Biochemist: The target is a phospholipase D-like domain-containing protein from Gammaproteobacteria, possibly just one domain of it: MTDLYTNRNSRQDFVKHAFTHHIQNNMDIFIASAFFTEFNVIDSLLEKGCHIRIIVRLGFPTSPFALEKLLSHKNVEARFFTNNSFHPKLYIFGDSSLLVGSANLTNAALLTNQEVMVSLNSEDHRFEELTSLFSNYWESANVLSKEAIKDYKLSLIH

The starting design is a 64-residue minibinder: MVEKIVEYMKKNGSDEDLIQVVSDMEGKTVKEIFRGIFAALQKKGYEISEAFYDYLMKLYEEEQ

The two are predicted to dock like this:
Amino acid sequence: MTDLYTNRNSRQDFVKHAFTHHIQNNMDIFIASAFFTEFNVIDSLLEKGCHIRIIVRLGFPTSPFALEKLLSHKNVEARFFTNNSFHPKLYIFGDSSLLVGSANLTNAALLTNQEVMVSLNSEDHRFEELTSLFSNYWESANVLSKEAIKDYKLSLIH
Amino acid sequence: MVEKIVEYMKKNGSDEDLIQVVSDMEGKTVKEIFRGIFAALQKKGYEISEAFYDYLMKLYEEEQ
Repeated sequence: MTDLYTNRNSRQDFVKHAFTHHIQNNMDIFIASAFFTEFNVIDSLLEKGCHIRIIVRLGFPTSPFALEKLLSHKNVEARFFTNNSFHPKLYIFGDSSLLVGSANLTNAALLTNQEVMVSLNSEDHRFEELTSLFSNYWESANVLSKEAIKDYKLSLIH
Repeated sequence: MVEKIVEYMKKNGSDEDLIQVVSDMEGKTVKEIFRGIFAALQKKGYEISEAFYDYLMKLYEEEQ
């Protein structure tokens, strides 16, 4: 039984495994990750019929290619901040559990970096506090668009 | 670092101009080299390929 994901011990200890273990078909998924480069996890959730709300920072190293893929899917709503202080790593799996800790949505964080992530179920009093925090982020975040991605690509020069 | 990136670029058929930009960045961080590559490609009207971006991101993550 894994409440802890560290990328050290077994396949079940990989952060990526949390995105299999906690997922049910047609689940609503809420993601706030400062950096986003790994679309394959999103794609696997979409294959299960999940609906995704994702908030990222438009700042290096977030991938403009991964962002473009988000916009191509109707079951994905994507928003962003440009502010360097936006640094959460919060993954909410419907109304049943969530994952919080060190790991951004990147291949290294999911599989190879030494990470510390903890899951909470809905019986934890902090579950509601963290889902409310996501809602506050969501309400403040800017809607992702092709124009925003174009501007982000230009900002990578500077 | 620069040598690794230049070797990758040569193996993947990058323009000599672009390779020279990176070659001139000895001692710079992966992030600084990335910005130089992106700027040089923008000047030519090109976008960085996803594969090249992913390669540089891999190097950036290893530096952390």

Where is the site?

Structural biologist: It spans the target's F35 and T37, the stretch from F60 to K69, a largely polar segment from N104 to N113, and the C-terminal end from Y152 to H158. Every structure and binding effect we discuss is computed, not measured.

Biochemist: The first round is E47→D, in a binder loop. What happens?

Structural biologist: It is predicted to be deleterious. The acidic side chain gets shorter, but neither the starting design nor this variant docks reliably, so contacts cannot say why.

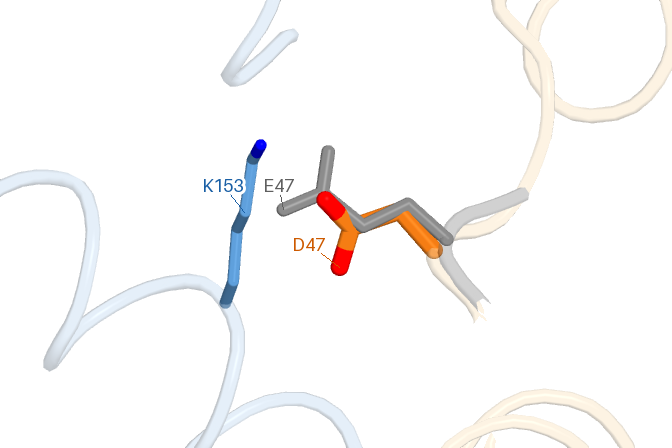
The binder's E47→D near target K153, with the old side chain gray, the new one orange and target residues blue. Each close-up shows one of several predicted models, with close polar atoms joined by dashes; a bond that most other predictions lack is treated as absent in the text.

Biochemist: What about F34→L, in helix 3?

Structural biologist: That is predicted to be neutral. Leucine keeps the position hydrophobic without the ring, and the binder's placement remains uncertain.

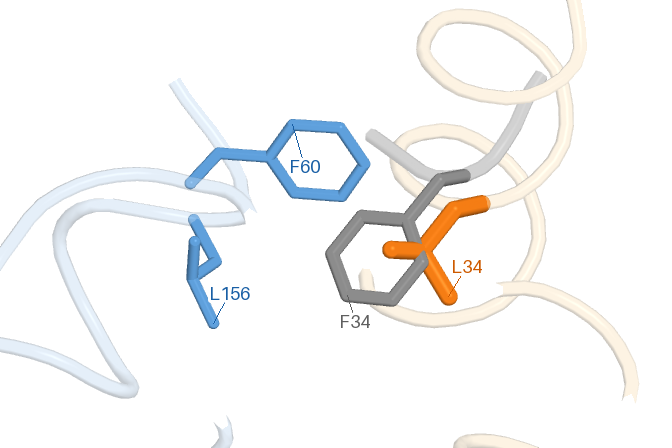
F34→L, shown with target F60 and L156.

Biochemist: And E47→Q, back in the loop?

Structural biologist: Predicted binding stays about the same. Glutamine keeps glutamate's length and drops its charge, so length may matter more here, though that is a weak inference without a dependable complex.

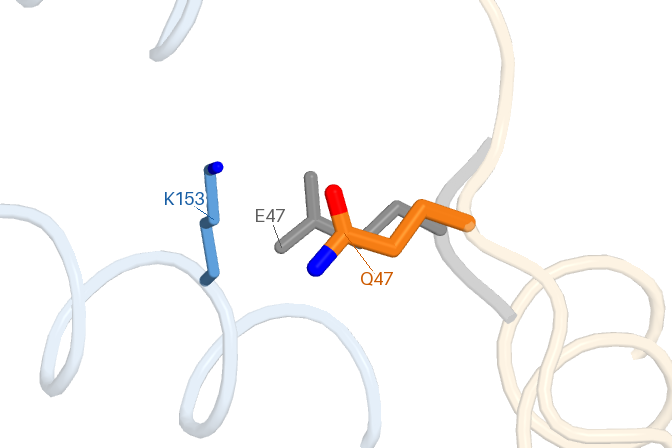
E47→Q, shown with target K153.

Biochemist: How does Y53→V fare, in helix 4?

Structural biologist: It is a poorer predicted binder. Valine is much smaller and less suited to a helix, and either could hurt, but there is still no trustworthy interface to inspect. The starting design remains the parent sequence.

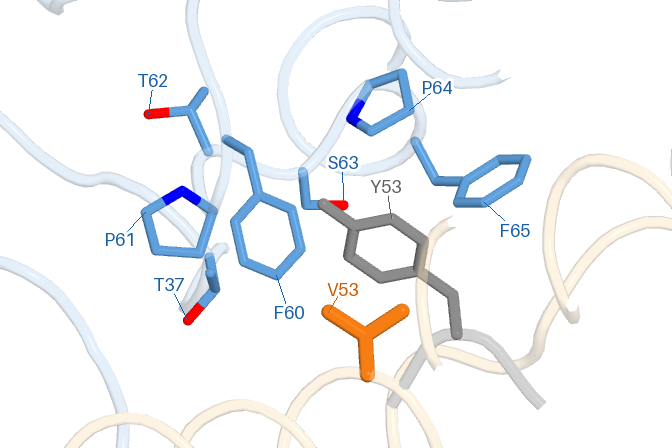
Y53→V, shown with target T37 and F60 through F65.

Biochemist: Next is F38→M, in helix 3.

Structural biologist: This design is more likely to bind, by the model, and becomes the parent sequence. The binder now takes up a defined position, with M38 against the target's I157. A flexible hydrophobic chain may fit beside that branched residue more easily than a rigid ring.

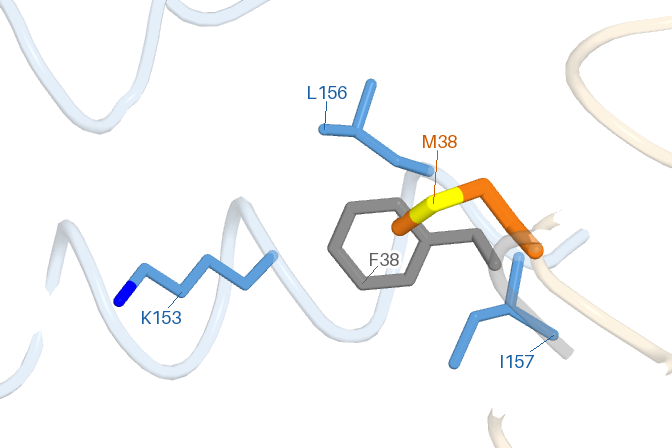
F38→M, shown with target K153, L156 and I157.

Biochemist: What does K31→E do, in the same helix?

Structural biologist: The charge reversal is predicted to be beneficial and is carried forward. Lysine and glutamate both lie against the target's F60, so that contact explains little. Meanwhile the binder's R35 leaves target H158 and gains a hydrogen bond to the backbone of target L156. E31 sits one helical turn from R35 and might help orient it, where lysine would repel it.

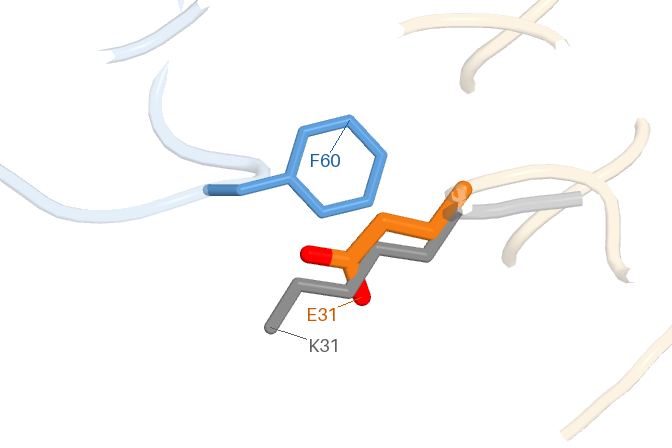
K31→E, shown with target F60.

Biochemist: And M38→K?

Structural biologist: It is predicted to be strongly deleterious. Methionine rested on the target's I157, and with lysine the binder no longer docks convincingly at all. The two are similarly long and flexible, so the likely problem is a charge against a hydrophobic surface. M38 stays.

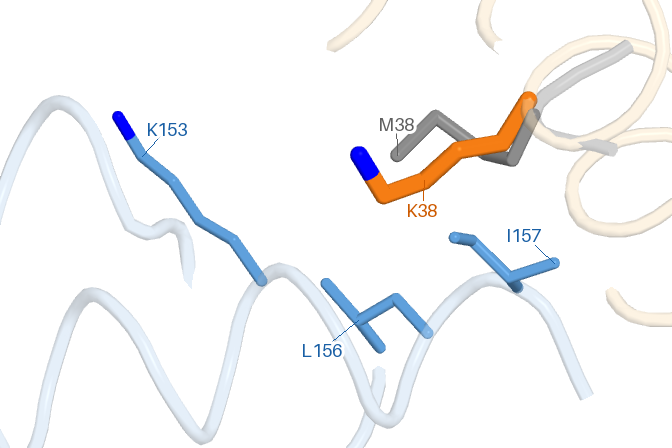
M38→K, shown with target K153, L156 and I157.

Biochemist: What comes of K58→D, in helix 4?

Structural biologist: It gives a better predicted binder, the new parent sequence. Lysine had no consistent partner on the target, whereas aspartate hydrogen-bonds to N107. The binder's E61 also trades its contacts with target A108 for a hydrogen bond to N104, and its Y53 gains packing on T62. A short hydrogen-bond acceptor seems to suit this polar segment.

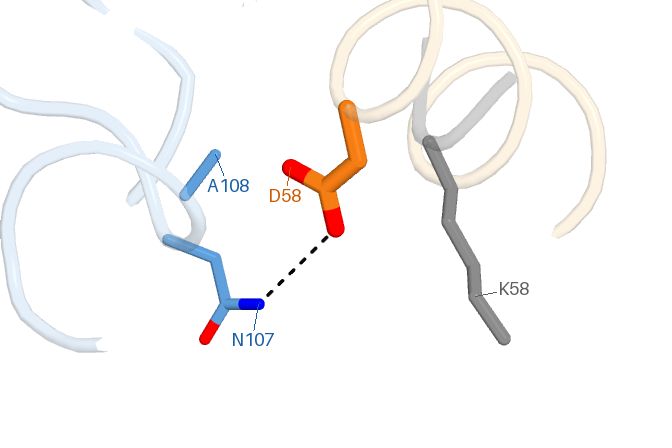
K58→D, shown with target N107 and A108.

Biochemist: Now its neighbor, M57→A.

Structural biologist: By the model, this design is far more likely to bind, and the substitution is kept. Methionine touched the target's T37, F60 and P61, while alanine touches only P61. However, the binder's Y53 now also packs against target F60 and L156. My inference is that methionine was crowding the interface, and removing its bulk lets the tyrosine settle in.

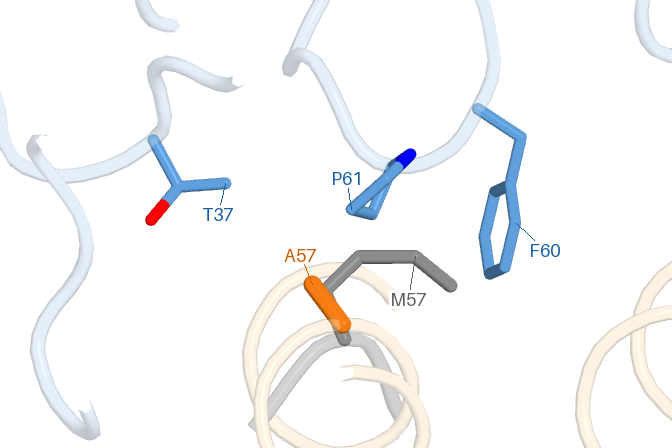
M57→A, shown with target T37, F60 and P61.

Biochemist: How about Q42→N, in helix 3?

Structural biologist: The predicted effect is neutral, so Q42 stays. Both amides lean on the target's I157, and the contact apparently survives a shorter side chain.

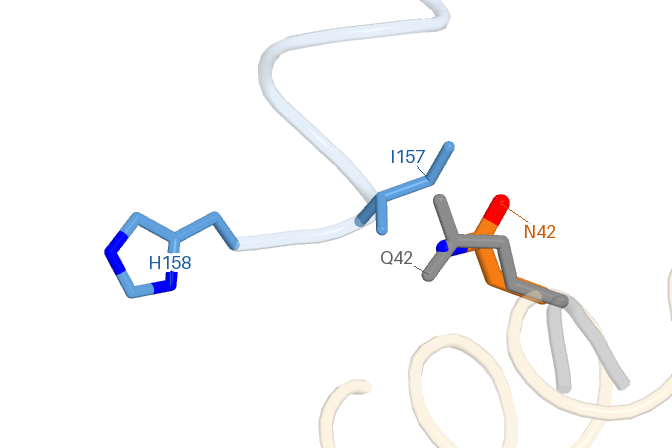
Q42→N, shown with target I157 and H158.

Biochemist: And E61→N, in helix 4?

Structural biologist: That makes a poorer predicted binder. Glutamate hydrogen-bonds to the target's N104 and T106. Asparagine still packs on T106 but makes neither bond, and only its backbone finds a new partner, target N113. The binder's D58 also loses its hydrogen bonds to N107 and the backbone of A108, along with its packing on A108. The shorter, uncharged residue seems unable to hold this network together.

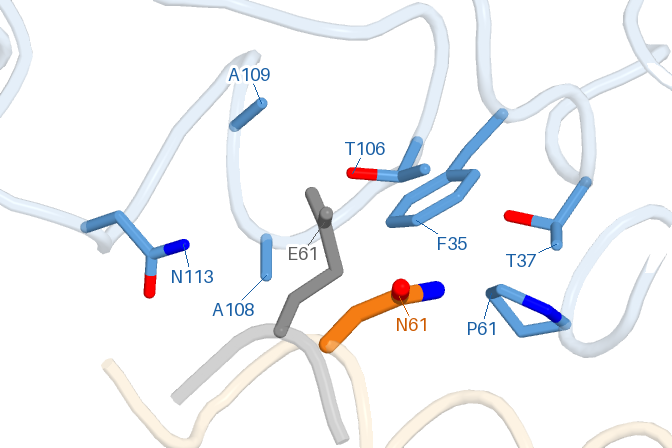
E61→N, shown with target residues including F35, T106, A108 and N113.

Biochemist: What does the model make of Q42→E?

Structural biologist: It predicts essentially no change, and the parent sequence stands. Glutamate touches the target's I157 as glutamine did. Position 42 accepts this charge, perhaps because its tip can stay in water.

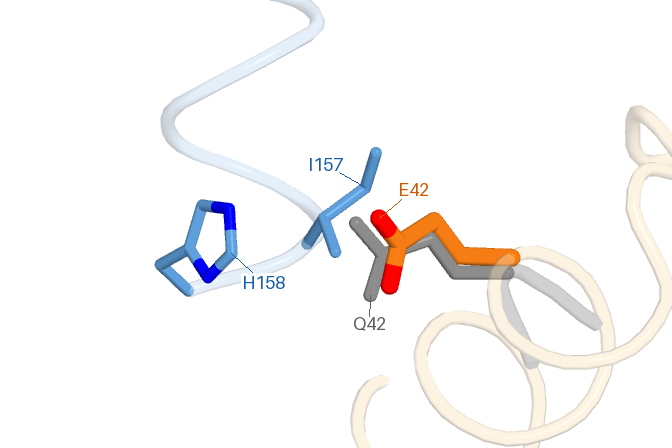
Q42→E, shown with target I157 and H158.

Biochemist: Then E50→D, in helix 4?

Structural biologist: The design is less likely to bind, by the model. Both acids pack against the target's F65 and form a salt bridge with its K69, so the contacts do not account for the drop. Aspartate's shorter reach or weaker preference for helices might.

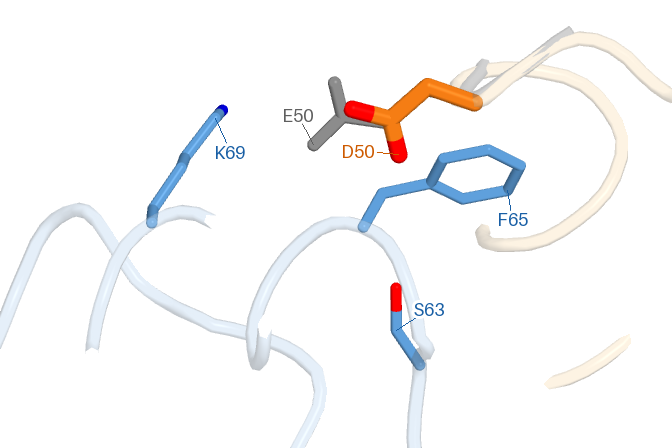
E50→D, shown with target S63, F65 and K69.

Biochemist: What about the same shortening in helix 3, E31→D?

Structural biologist: Here it is predicted to be neutral, and E31 is retained. Aspartate only grazes the target's F60, where glutamate packed against it. That suggests the earlier gain at this position came from the change in charge more than from packing.

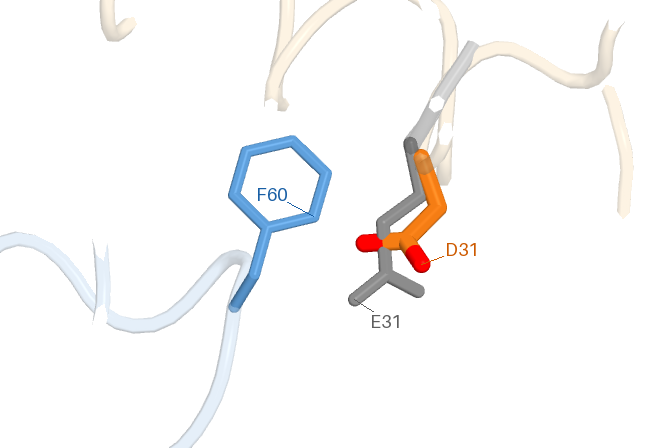
E31→D, shown with target F60.

Biochemist: And E50→A?

Structural biologist: It is predicted to be deleterious. Alanine still touches the target's F65 but cannot pair with K69. Since aspartate kept that salt bridge and also fell short, the position appears to need both glutamate's charge and its length.

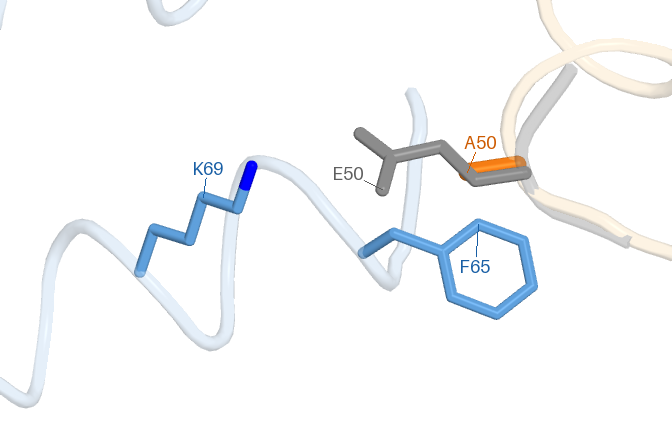
E50→A, shown with target F65 and K69.

Biochemist: What happens with E61→H?

Structural biologist: The result is a much poorer predicted binder. Histidine keeps the packing and hydrogen bond with the target's T106 and adds packing on F35, while the binder's R35 regains contact with H158. But the bond to N104 goes, as do those from the binder's D58 to N107 and the A108 backbone. Both replacements for E61 disrupt this polar network, and extra packing apparently cannot compensate.

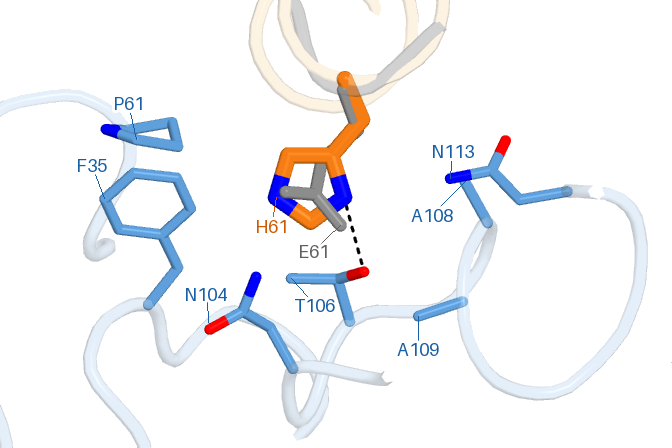
E61→H, shown with target residues including F35, N104, T106 and A108.

Biochemist: So which design is best overall?

Structural biologist: The one carrying K31→E, F38→M, M57→A and K58→D. It is a far better predicted binder than the starting design, and its interface is modelled with confidence: MVEKIVEYMKKNGSDEDLIQVVSDMEGKTVEEIFRGIMAALQKKGYEISEAFYDYLADLYEEEQ

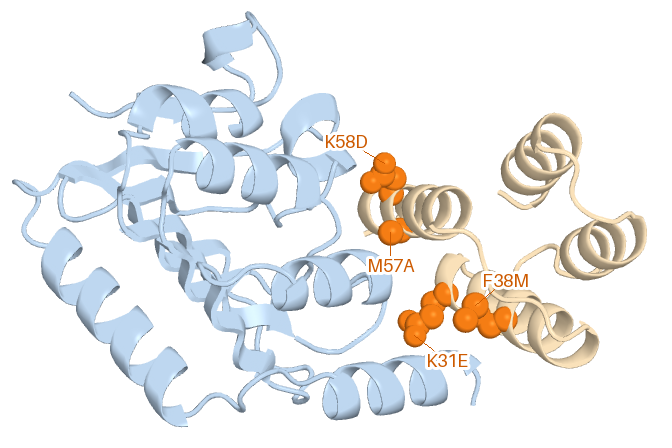
The final complex, with the target pale blue, the binder pale orange and the side chains that differ from the start as orange spheres.

Biochemist: What does this target want from a binder?

Structural biologist: The predictions favor a hydrophobic center with precisely placed acids around it. The binder's Y53 lies along the target from F60 to F65, reaches L156, and hydrogen-bonds to the backbone of P61 and T62. Small A57 seems to leave it room. Around them, binder F34 covers target F60 and L156, I48 meets F65, and Y60 rests on F35, F60 and P61, although the rounds do not establish how much each contributes.

At the target's C-terminal end, the model prefers a flexible, uncharged methionine at binder position 38 against I157, with R35 hydrogen-bonding to the backbone of S155 and L156. Among the acids, it favors E50 facing target K69, D58 facing N107 and A108, and E61 facing N104 and T106. Position 31 accepts either acid, and position 42 tolerates glutamine, asparagine or glutamate.

The predictions argue against lysine at binder positions 31, 38 and 58, methionine's bulk at 57, shortening E50, and replacing E61 with asparagine or histidine. Valine at 53 and aspartate at 47 also look unfavorable, though both were judged before the binder had a reliable placement.